# A minibinder against glutathione S-transferase Y-2

The target, glutathione S-transferase Y-2 from Pichia kudriavzevii: MTFATVYIKPHTPRGDWLASLGQYVGLEIKTVDYKSAEASKFEELFPLKRVPALVTPNGFQLTELIAIVEYIVAKGSKPELSGKTTEERATNTRWLSFFNSDFVQAAGGYFMGPNDEIKQQSLQTMLSLLEYIDKHLSQSKYFTNNTILTADIFAFQIFAMAKQFGVDFTHYPNVERFTGEVSQHPIIKNM

The starting design, a minibinder of 64 residues: MTEEEREARVKEEYKSLQKFVDHLEAKGIEPTEALVKQAFDFFGDLFPMPLDVMEEVLEKYFHG

Computed backbone of the complex, before any changes:
């Protein structure tokens, strides 16, 4: 029985893994392309027209990637995927936010910025963030602790997309180690 | 949005698409329509673009 429908943009890091996350925690998540004919109720339900956007059969609605991920994990069989302690949960949420805002803003400005000056400034910011990230991963196996949590799954996909668009990770060996290890997680493998 | 504003927006977004394609080519990456659309879809919240503008820009660039 479908636990929730999530409207998404297919083939992007904020959407494609949510069905696999659901499966991993024992929940059936149906993902729907927000532009498809199957999404006929999307704009009525979610006036801001942003994805991902979750609705349950009983009419509960939720937006924002971070909130949706936390809701799925909390309802599922593996709540520790968000962290076991208050501090671990806060740290995992912090890294979800970091990748979903700070990193994406810098990468987006580099790839899609309106002029060369903004692109160059954004590139320098993104490289500075990658140095910060790589140093952190030199001191921690994953972003929060020694266990793969939801922020690690999301970061993996952000790094994979950045590499797909031409970012060179050969100078960030701890990111490369992290990416190799997280690539084997069932959420990623079963996408 | 007036038709004139829409046409001007299409011209601006076409230039932005060309710059992204140039970036991919400089990195040795084939700039397929699917890859470019994926980038526009993912970064769209940072740089909002009406769907009809995006579709026309992609159409003009790749099929025009």
């Amino acid at each position: 029985m479908t636990f929730a429908t999530v409207y998404i943009k297919p083939h992007t890091p904020r959407g494609d893994w949510l069905a696999s996350l659901g499966q991993y925690v024992g929940l059936e998540i149906k993902t729907v392309d927000y532009k498809s004919a199957e999404a006929s109720k999307f704009e009525e339900l979610f006036p801001l027209k942003r994805v991902p956007a979750l609705v349950t059969p009983n009419g509960f609605q939720l937006t924002e990637l971070i909130a949706i991920v936390e809701y799925i994990v909390a309802k599922g069989s593996k709540p520790e995927l968000s962290g076991k302690t208050t501090e671990e949960r806060a740290t995992n949420t912090r890294w979800l936010s970091f990748f979903n805002s700070d990193f994406v803003q810098a990468a987006g400005g580099y790839f899609m910025g309106p002029n060369d000056e903004i692109k160059q400034q954004s590139l320098q910011t993104m490289l500075s963030l990658l140095e910060y990230i790589d140093k952190h991963l030199s001191q921690s196996k994953y972003f929060t602790n020694n266990t793969i949590l939801t922020a690690d799954i999301f970061a993996f996909q952000i790094f994979a997309m950045a590499k797909q668009f031409g970012v060179d990770f050969t100078h960030y060996p701890n990111v490369e180690r992290f990416t190799g290890e997280v690539s084997q997680h069932p959420i990623i493998k079963n996408m | 949005m007036t038709e004139e504003e829409r046409e001007a927006r299409v011209k601006e977004e076409y230039k932005s698409l060309q710059k992204f394609v140039d970036h991919l080519e400089a990195k040795g990456i084939e700039p397929t329509e699917a890859l470019v659309k994926q980038a526009f879809d993912f970064f769209g919240d940072l740089f909002p673009m009406p769907l009809d503008v995006m579709e026309e820009v992609l159409e003009k660039y790749f099929h025009g």

The site was a largely hydrophobic surface formed by target helices carrying V104, F111, M112, M161 and F165. It was bordered by two target loops, one including K9 to R14 and the other G113 to N115. The binder covered it with F20 from helix 1, F42 and F43 from helix 2, and F47 from the following loop. At the edge, binder Q38 made hydrogen bonds to target H11 and Q164, and binder D45 formed a salt bridge with target K9.

All structures and changes in binding described here were computed, and none was checked by experiment. Each step mutated the best design so far and was judged against it.

## Helix 3 and the preceding loop

Step 1 changed Y to R at position 61 and was predicted to be neutral. Neither side chain made lasting contact with the target from this part of helix 3, which may explain why a charge could replace a ring. The starting design was retained.

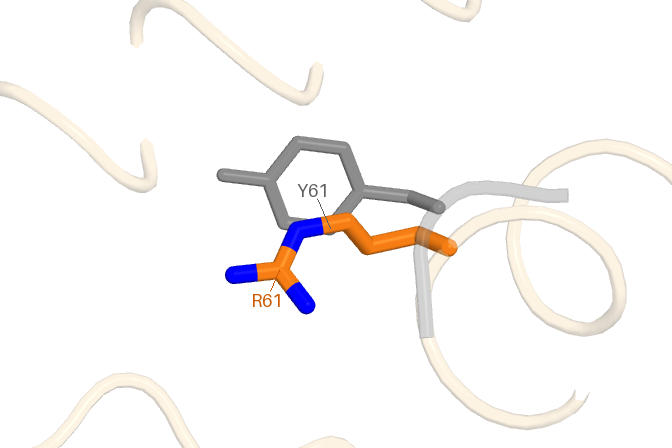
Y to R at position 61, with the old side chain gray and the new one orange; target residues, blue in close-ups, were too distant to be drawn here. Only one of the repeated predictions is pictured each time, with dashes for its possible hydrogen bonds; the discussion ignores those that don't recur across predictions.

Step 2 combined E to K at position 25, F to Y at position 47 and L to K at position 51. The set was predicted to be tolerated, without a gain, and was not kept. In the binder's loop, F47 had rested against target G108 and M112, and tyrosine extended that contact to G109, G113 and P114. However, binder K51 only grazed target K35, where leucine had made firmer contact, and binder I29 parted from target F165. Position 25 in helix 1 stayed clear of the target. Gains and losses may have cancelled.

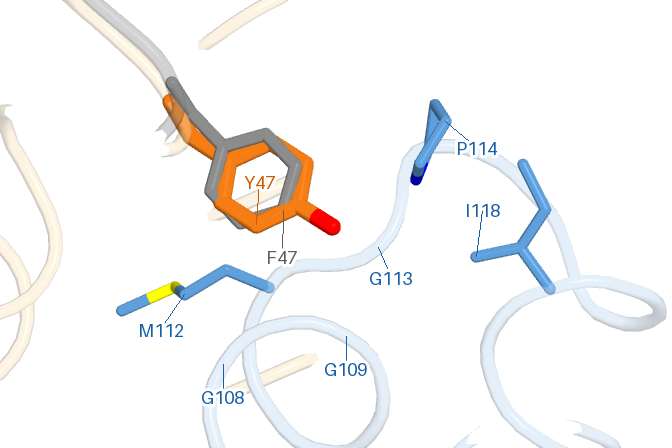
F to Y at position 47, beside target G108, G109, M112, G113, P114 and I118.

With L to V at position 35 and F to M at position 47, the binder of step 3 was predicted to bind more weakly. The shorter valine in helix 2 still reached target F165 but not Q164, and methionine lost the ring's hold on target G108 and M112. A new salt bridge from binder K19 to target D116 apparently did not compensate. Either mutation could have been responsible, and both were dropped.

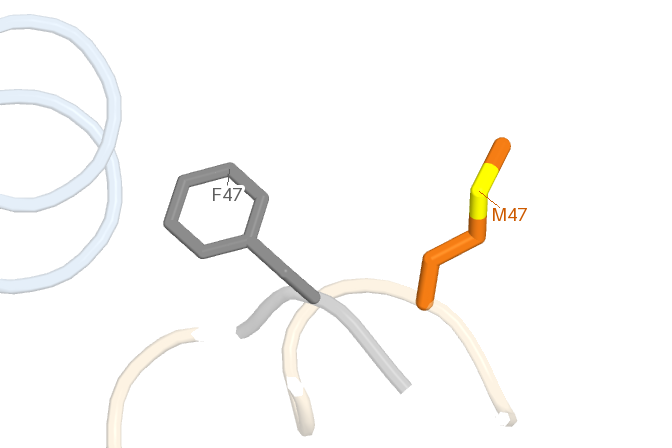
F to M at position 47, with the old binder laid onto the new pose and no target residue near enough to draw.

## The rim around target F165

Step 4, L to V at position 24, was expected to reduce affinity. The leucine in helix 1 had leaned on the ring of target F165, whereas valine, one carbon shorter, scarcely reached it. Hydrophobic character alone thus seemed insufficient without the length to span the gap. Leucine was retained.

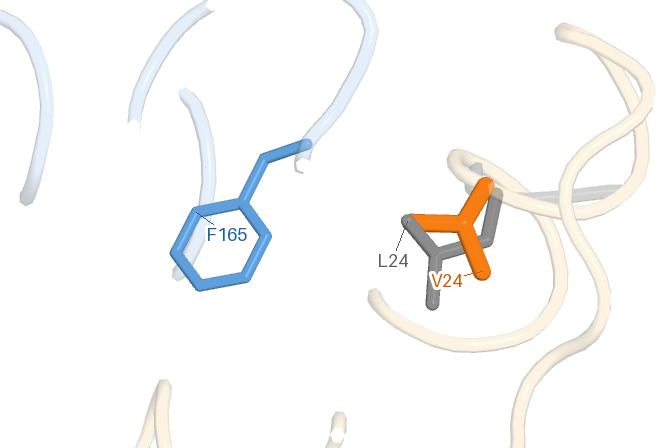
L to V at position 24, next to target F165.

Step 5 introduced L to N at position 35, F to Y at position 47 and L to K at position 51, and the modelled interface improved. Binder N35 kept contact with target F165 but gave up Q164. Binder Y47 lay along target G109, M112, G113 and P114, a glycine-rich stretch whose exposed backbone can accommodate a flat ring. Binder K51 met target Y34 as well as K35 and formed a salt bridge with E43. Elsewhere, binder Q38 reached target M161, while binder F43 and L46 lost some hydrophobic contact.

The mutations at 47 and 51 had also appeared in the neutral step 2, so the difference could have come from adding N35, retaining E25, or the combination. This became the best design so far, with all three mutations carried forward.

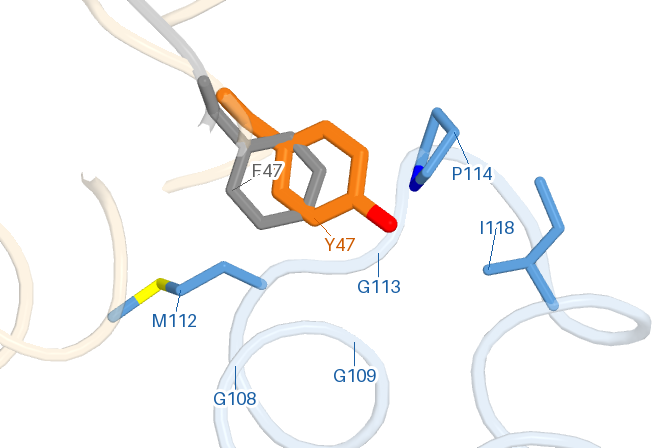
F to Y at position 47, shown with target G108, G109, M112, G113, P114 and I118.

## The periphery of the interface

In step 6, P to M at position 50, Y to R at position 61 and F to Y at position 62 were together predicted to be deleterious. None of these helix 3 positions engaged the target steadily, before or after. Contacts shifted in helix 2, where binder N35 left target F165 and binder F43 regained target V104, but these shifts did not clearly explain the result. The set was discarded.

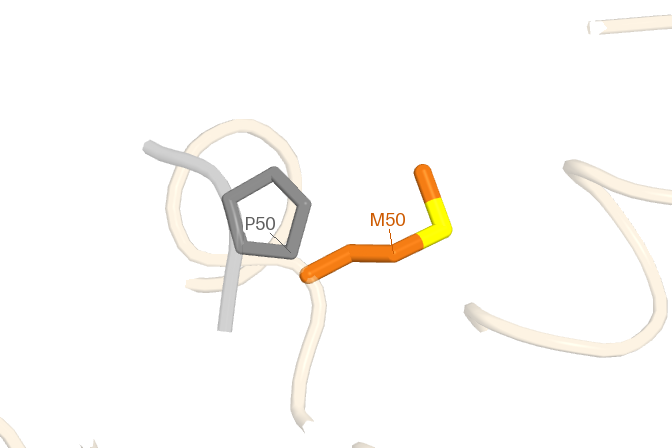
P to M at position 50, with no target residue close enough to be shown.

Step 7 made only the change of F to Y at position 62, which was expected to leave affinity about the same. Both rings stayed away from the target, although binder K51 lost touch with target Y34. The added hydroxyl was therefore unlikely to explain step 6 by itself. It was not carried forward.

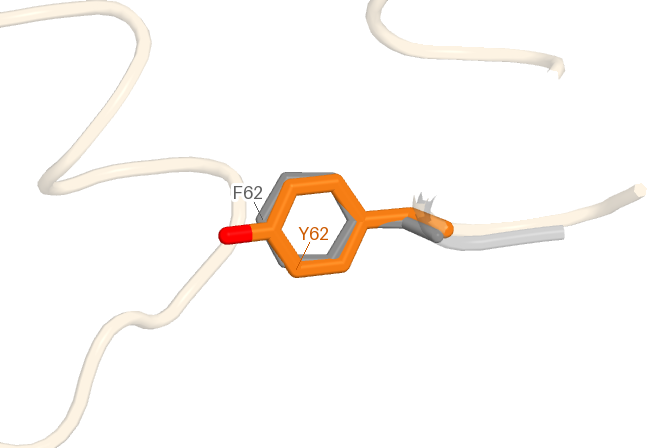
F to Y at position 62, with no target residue in drawing range.

Step 8 paired V to R at position 10 with V to F at position 57, and the binder was predicted to bind more tightly. Neither position, in helices 1 and 3 respectively, made steady target contact in either form. Helix 1 nevertheless engaged the target's loop: binder E12 met target N115, and binder S16 touched target P114 and hydrogen-bonded to the backbone of G113. Losses included the contact of binder H23 with target F111 and a salt bridge from binder D45 to target R14. The pair may have acted indirectly by adjusting how the helices sat. Both mutations entered the best design so far, their separate contributions unknown.

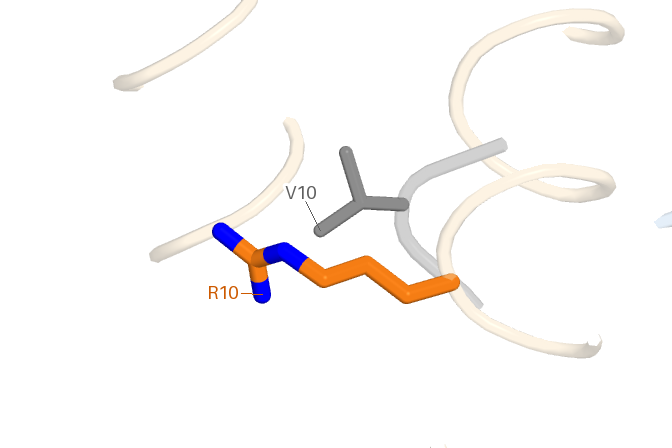
V to R at position 10, with the old binder laid onto the new pose and no target residue near enough to draw.

## The aromatic center

Step 9 changed K to M at position 19, F to G at position 20 and I to G at position 29, a combination predicted to be severely damaging. The variant could not be placed reliably on the target, so only the former contacts offered clues. Binder K19 had paired with target D116, binder F20 had covered target F111, M112 and F165, and binder I29 had met target F165 from a loop. Methionine cannot form a salt bridge, and glycine both removes hydrophobic surface and tends to destabilize helices. Any of these effects could have contributed, and the set was rejected.

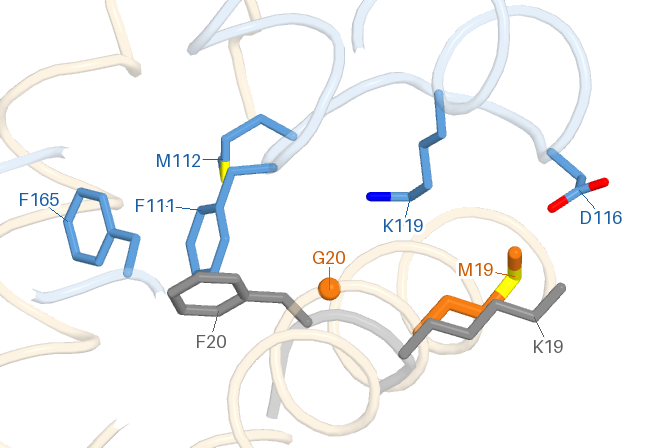
F to G at position 20 and K to M at position 19, with target F111, M112, D116, K119 and F165.

S to L at position 16, F to H at position 42 and F to L at position 43 made up step 10, which was expected to reduce affinity greatly. Again no dependable bound arrangement emerged. Binder F42 had nestled among target T12, P13, R14, V104, I158 and M161, while binder F43 had spanned target A107, G108, F111, M112, M161 and F165. Polar histidine and smaller leucine probably suited these surroundings less well, and leucine at 16 lacked serine's hydrogen-bonding hydroxyl. The effects could not be separated, and none of the mutations was kept.

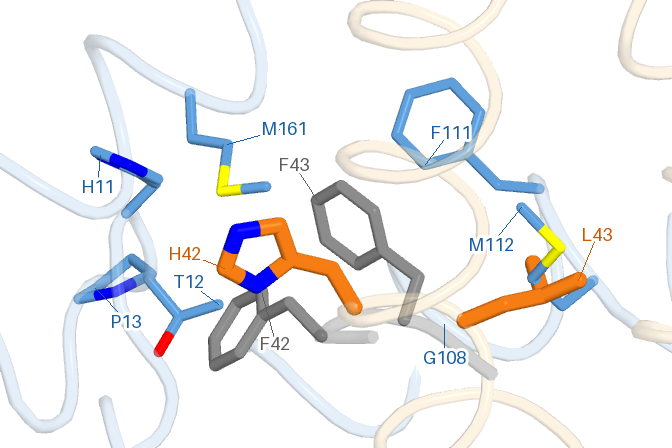
F to H at position 42 and F to L at position 43, laid onto the earlier design's pose, with target H11, T12, P13, G108, F111, M112 and M161.

## The flanks at target P114 and F165

After S to Y at position 16 in step 11, the modelled interface deteriorated. Tyrosine still touched target P114 but lost the serine's hydrogen bonds to target K119 and the G113 backbone, and binder E12 separated from target N115. Although both side chains carry a hydroxyl, tyrosine probably held it too far from helix 1 to serve so close a loop. Serine stayed.

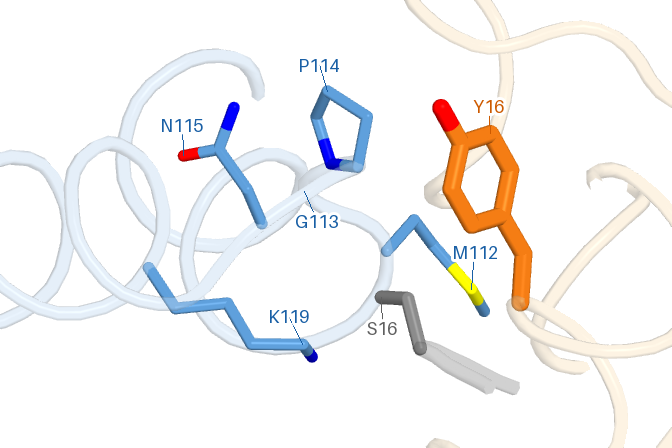
S to Y at position 16, among target M112, G113, P114, N115 and K119.

Step 12 brought together E to D at position 12, E to Y at position 13 and A to M at position 39. This variant was predicted to bind far more weakly and was set aside. The shorter D12 lost target N115 and only brushed P114, while position 13 touched target P114 as before. In helix 2, alanine had met only target F165, whereas methionine also reached F111 and M112. Meanwhile binder F20 lost target M112, and binder S16 lost part of its hold on the target. Methionine may have crowded the aromatic center despite its wider contact, although its effect was not isolated.

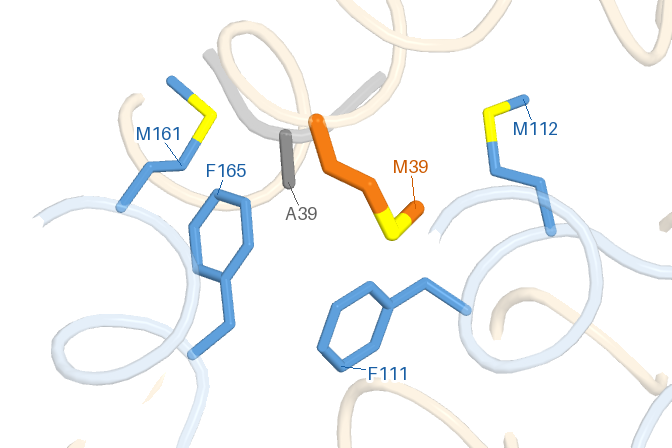
A to M at position 39, facing target F111, M112, M161 and F165.

Step 13, Y to L at position 47, was predicted to be strongly deleterious. The tyrosine had stretched across target G108, G109, G113, P114 and I118, but leucine found no lasting contact. Binder E12 and S16 also loosened from the same target loop. Together with the methionine of step 3, this suggested that the surface suited a broad ring better than an aliphatic chain. Tyrosine was retained.

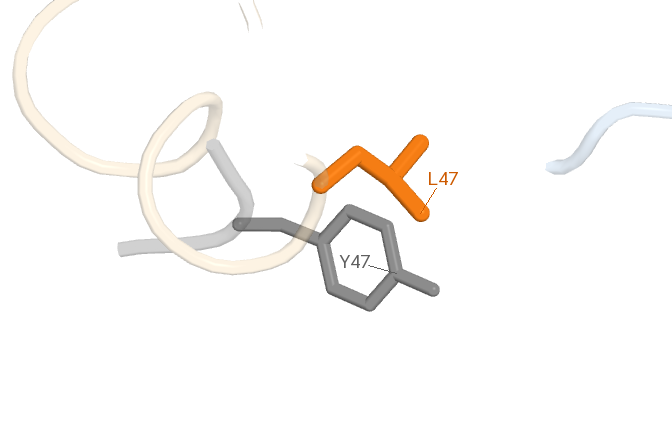
Y to L at position 47, with the old binder laid onto the new pose and no target residue close enough to appear.

Step 14 changed P to M at position 50 and was predicted to be beneficial. Proline had made no steady contact, whereas the longer, flexible methionine reached the nonpolar ring of target P114. Nearby, binder L46 gained target Q105 and G108, and binder Y47 exchanged target G108 for M112, which binder F43 released. Binder K37 also ceased to lie near the like charge of target K35.

In step 6 the same methionine had not reached the target. Its effect may have depended on the mutations adopted in step 8 or on the absence of those at 61 and 62. It joined the best design so far.

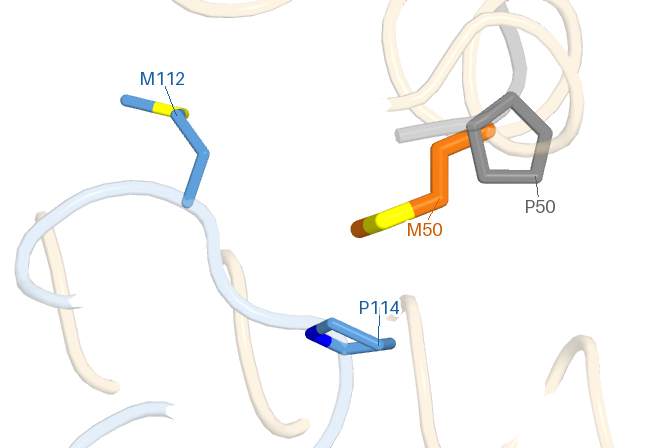
P to M at position 50, with target M112 and P114.

Step 15 combined L to Y at position 24, I to Y at position 29 and F to M at position 40, and the modelled interface deteriorated sharply. Position 24 still touched target F165, and position 40 still touched target M112. Binder Y29 moved from target F165 to Q164 and hydrogen-bonded to its backbone. However, binder F20, H23 and Q38 lost target F165, Y110 and M161, respectively. Bulkier side chains at the rim may have displaced their neighbors, though the loss of the ring at 40 could also have mattered. The set was not kept.

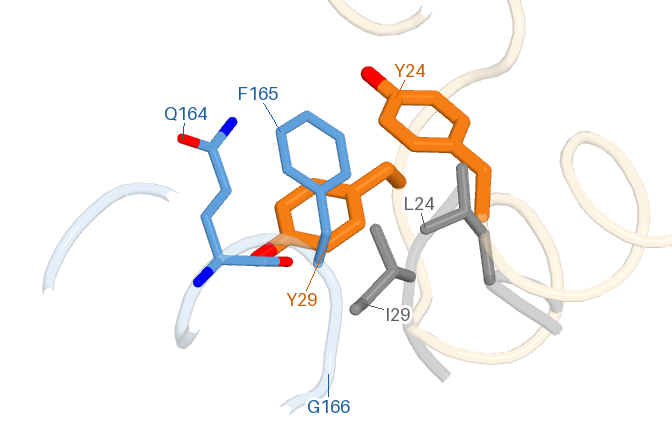
I to Y at position 29 and L to Y at position 24, around target Q164, F165 and G166.

## The interface as a whole

The best design overall was that of step 14: MTEEEREARRKEEYKSLQKFVDHLEAKGIEPTEANVKQAFDFFGDLYPMMKDVMEEFLEKYFHG

It carried R10, N35, Y47, M50, K51 and F57. Its interface was modelled with confidence, and it was predicted to bind far more tightly than the starting design.

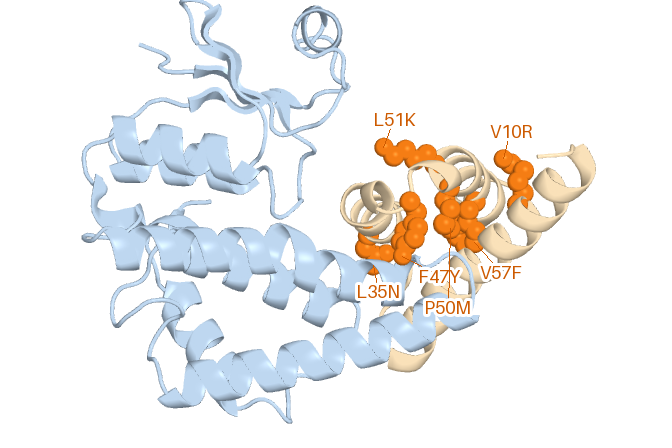
The final complex, with the target pale blue, the binder pale orange and the side chains that differed from the start as orange spheres.

The predictions favored an aromatic center, with binder F20, F42 and F43 covering the target's hydrophobic helices, although these residues were changed only in combinations. They also favored a ring at binder position 47 against the glycine-rich stretch, leucine's reach at 24 toward target F165, a small hydrogen-bonding residue at 16, and, in the final background, methionine at 50 beside target P114. Binder K19, Q38 and D45 supplied polar contacts at the edges. The role of binder K51 was less certain, since it ended near the like charge of target K9 without its earlier salt bridge.

The predictions disfavored aliphatic replacements at 47, a shorter side chain at 24 and a bulky one at 16. They also disfavored combinations that stripped the central rings or added bulk around target F165 at binder positions 24, 29 and 39, even when the larger residues made new contacts of their own.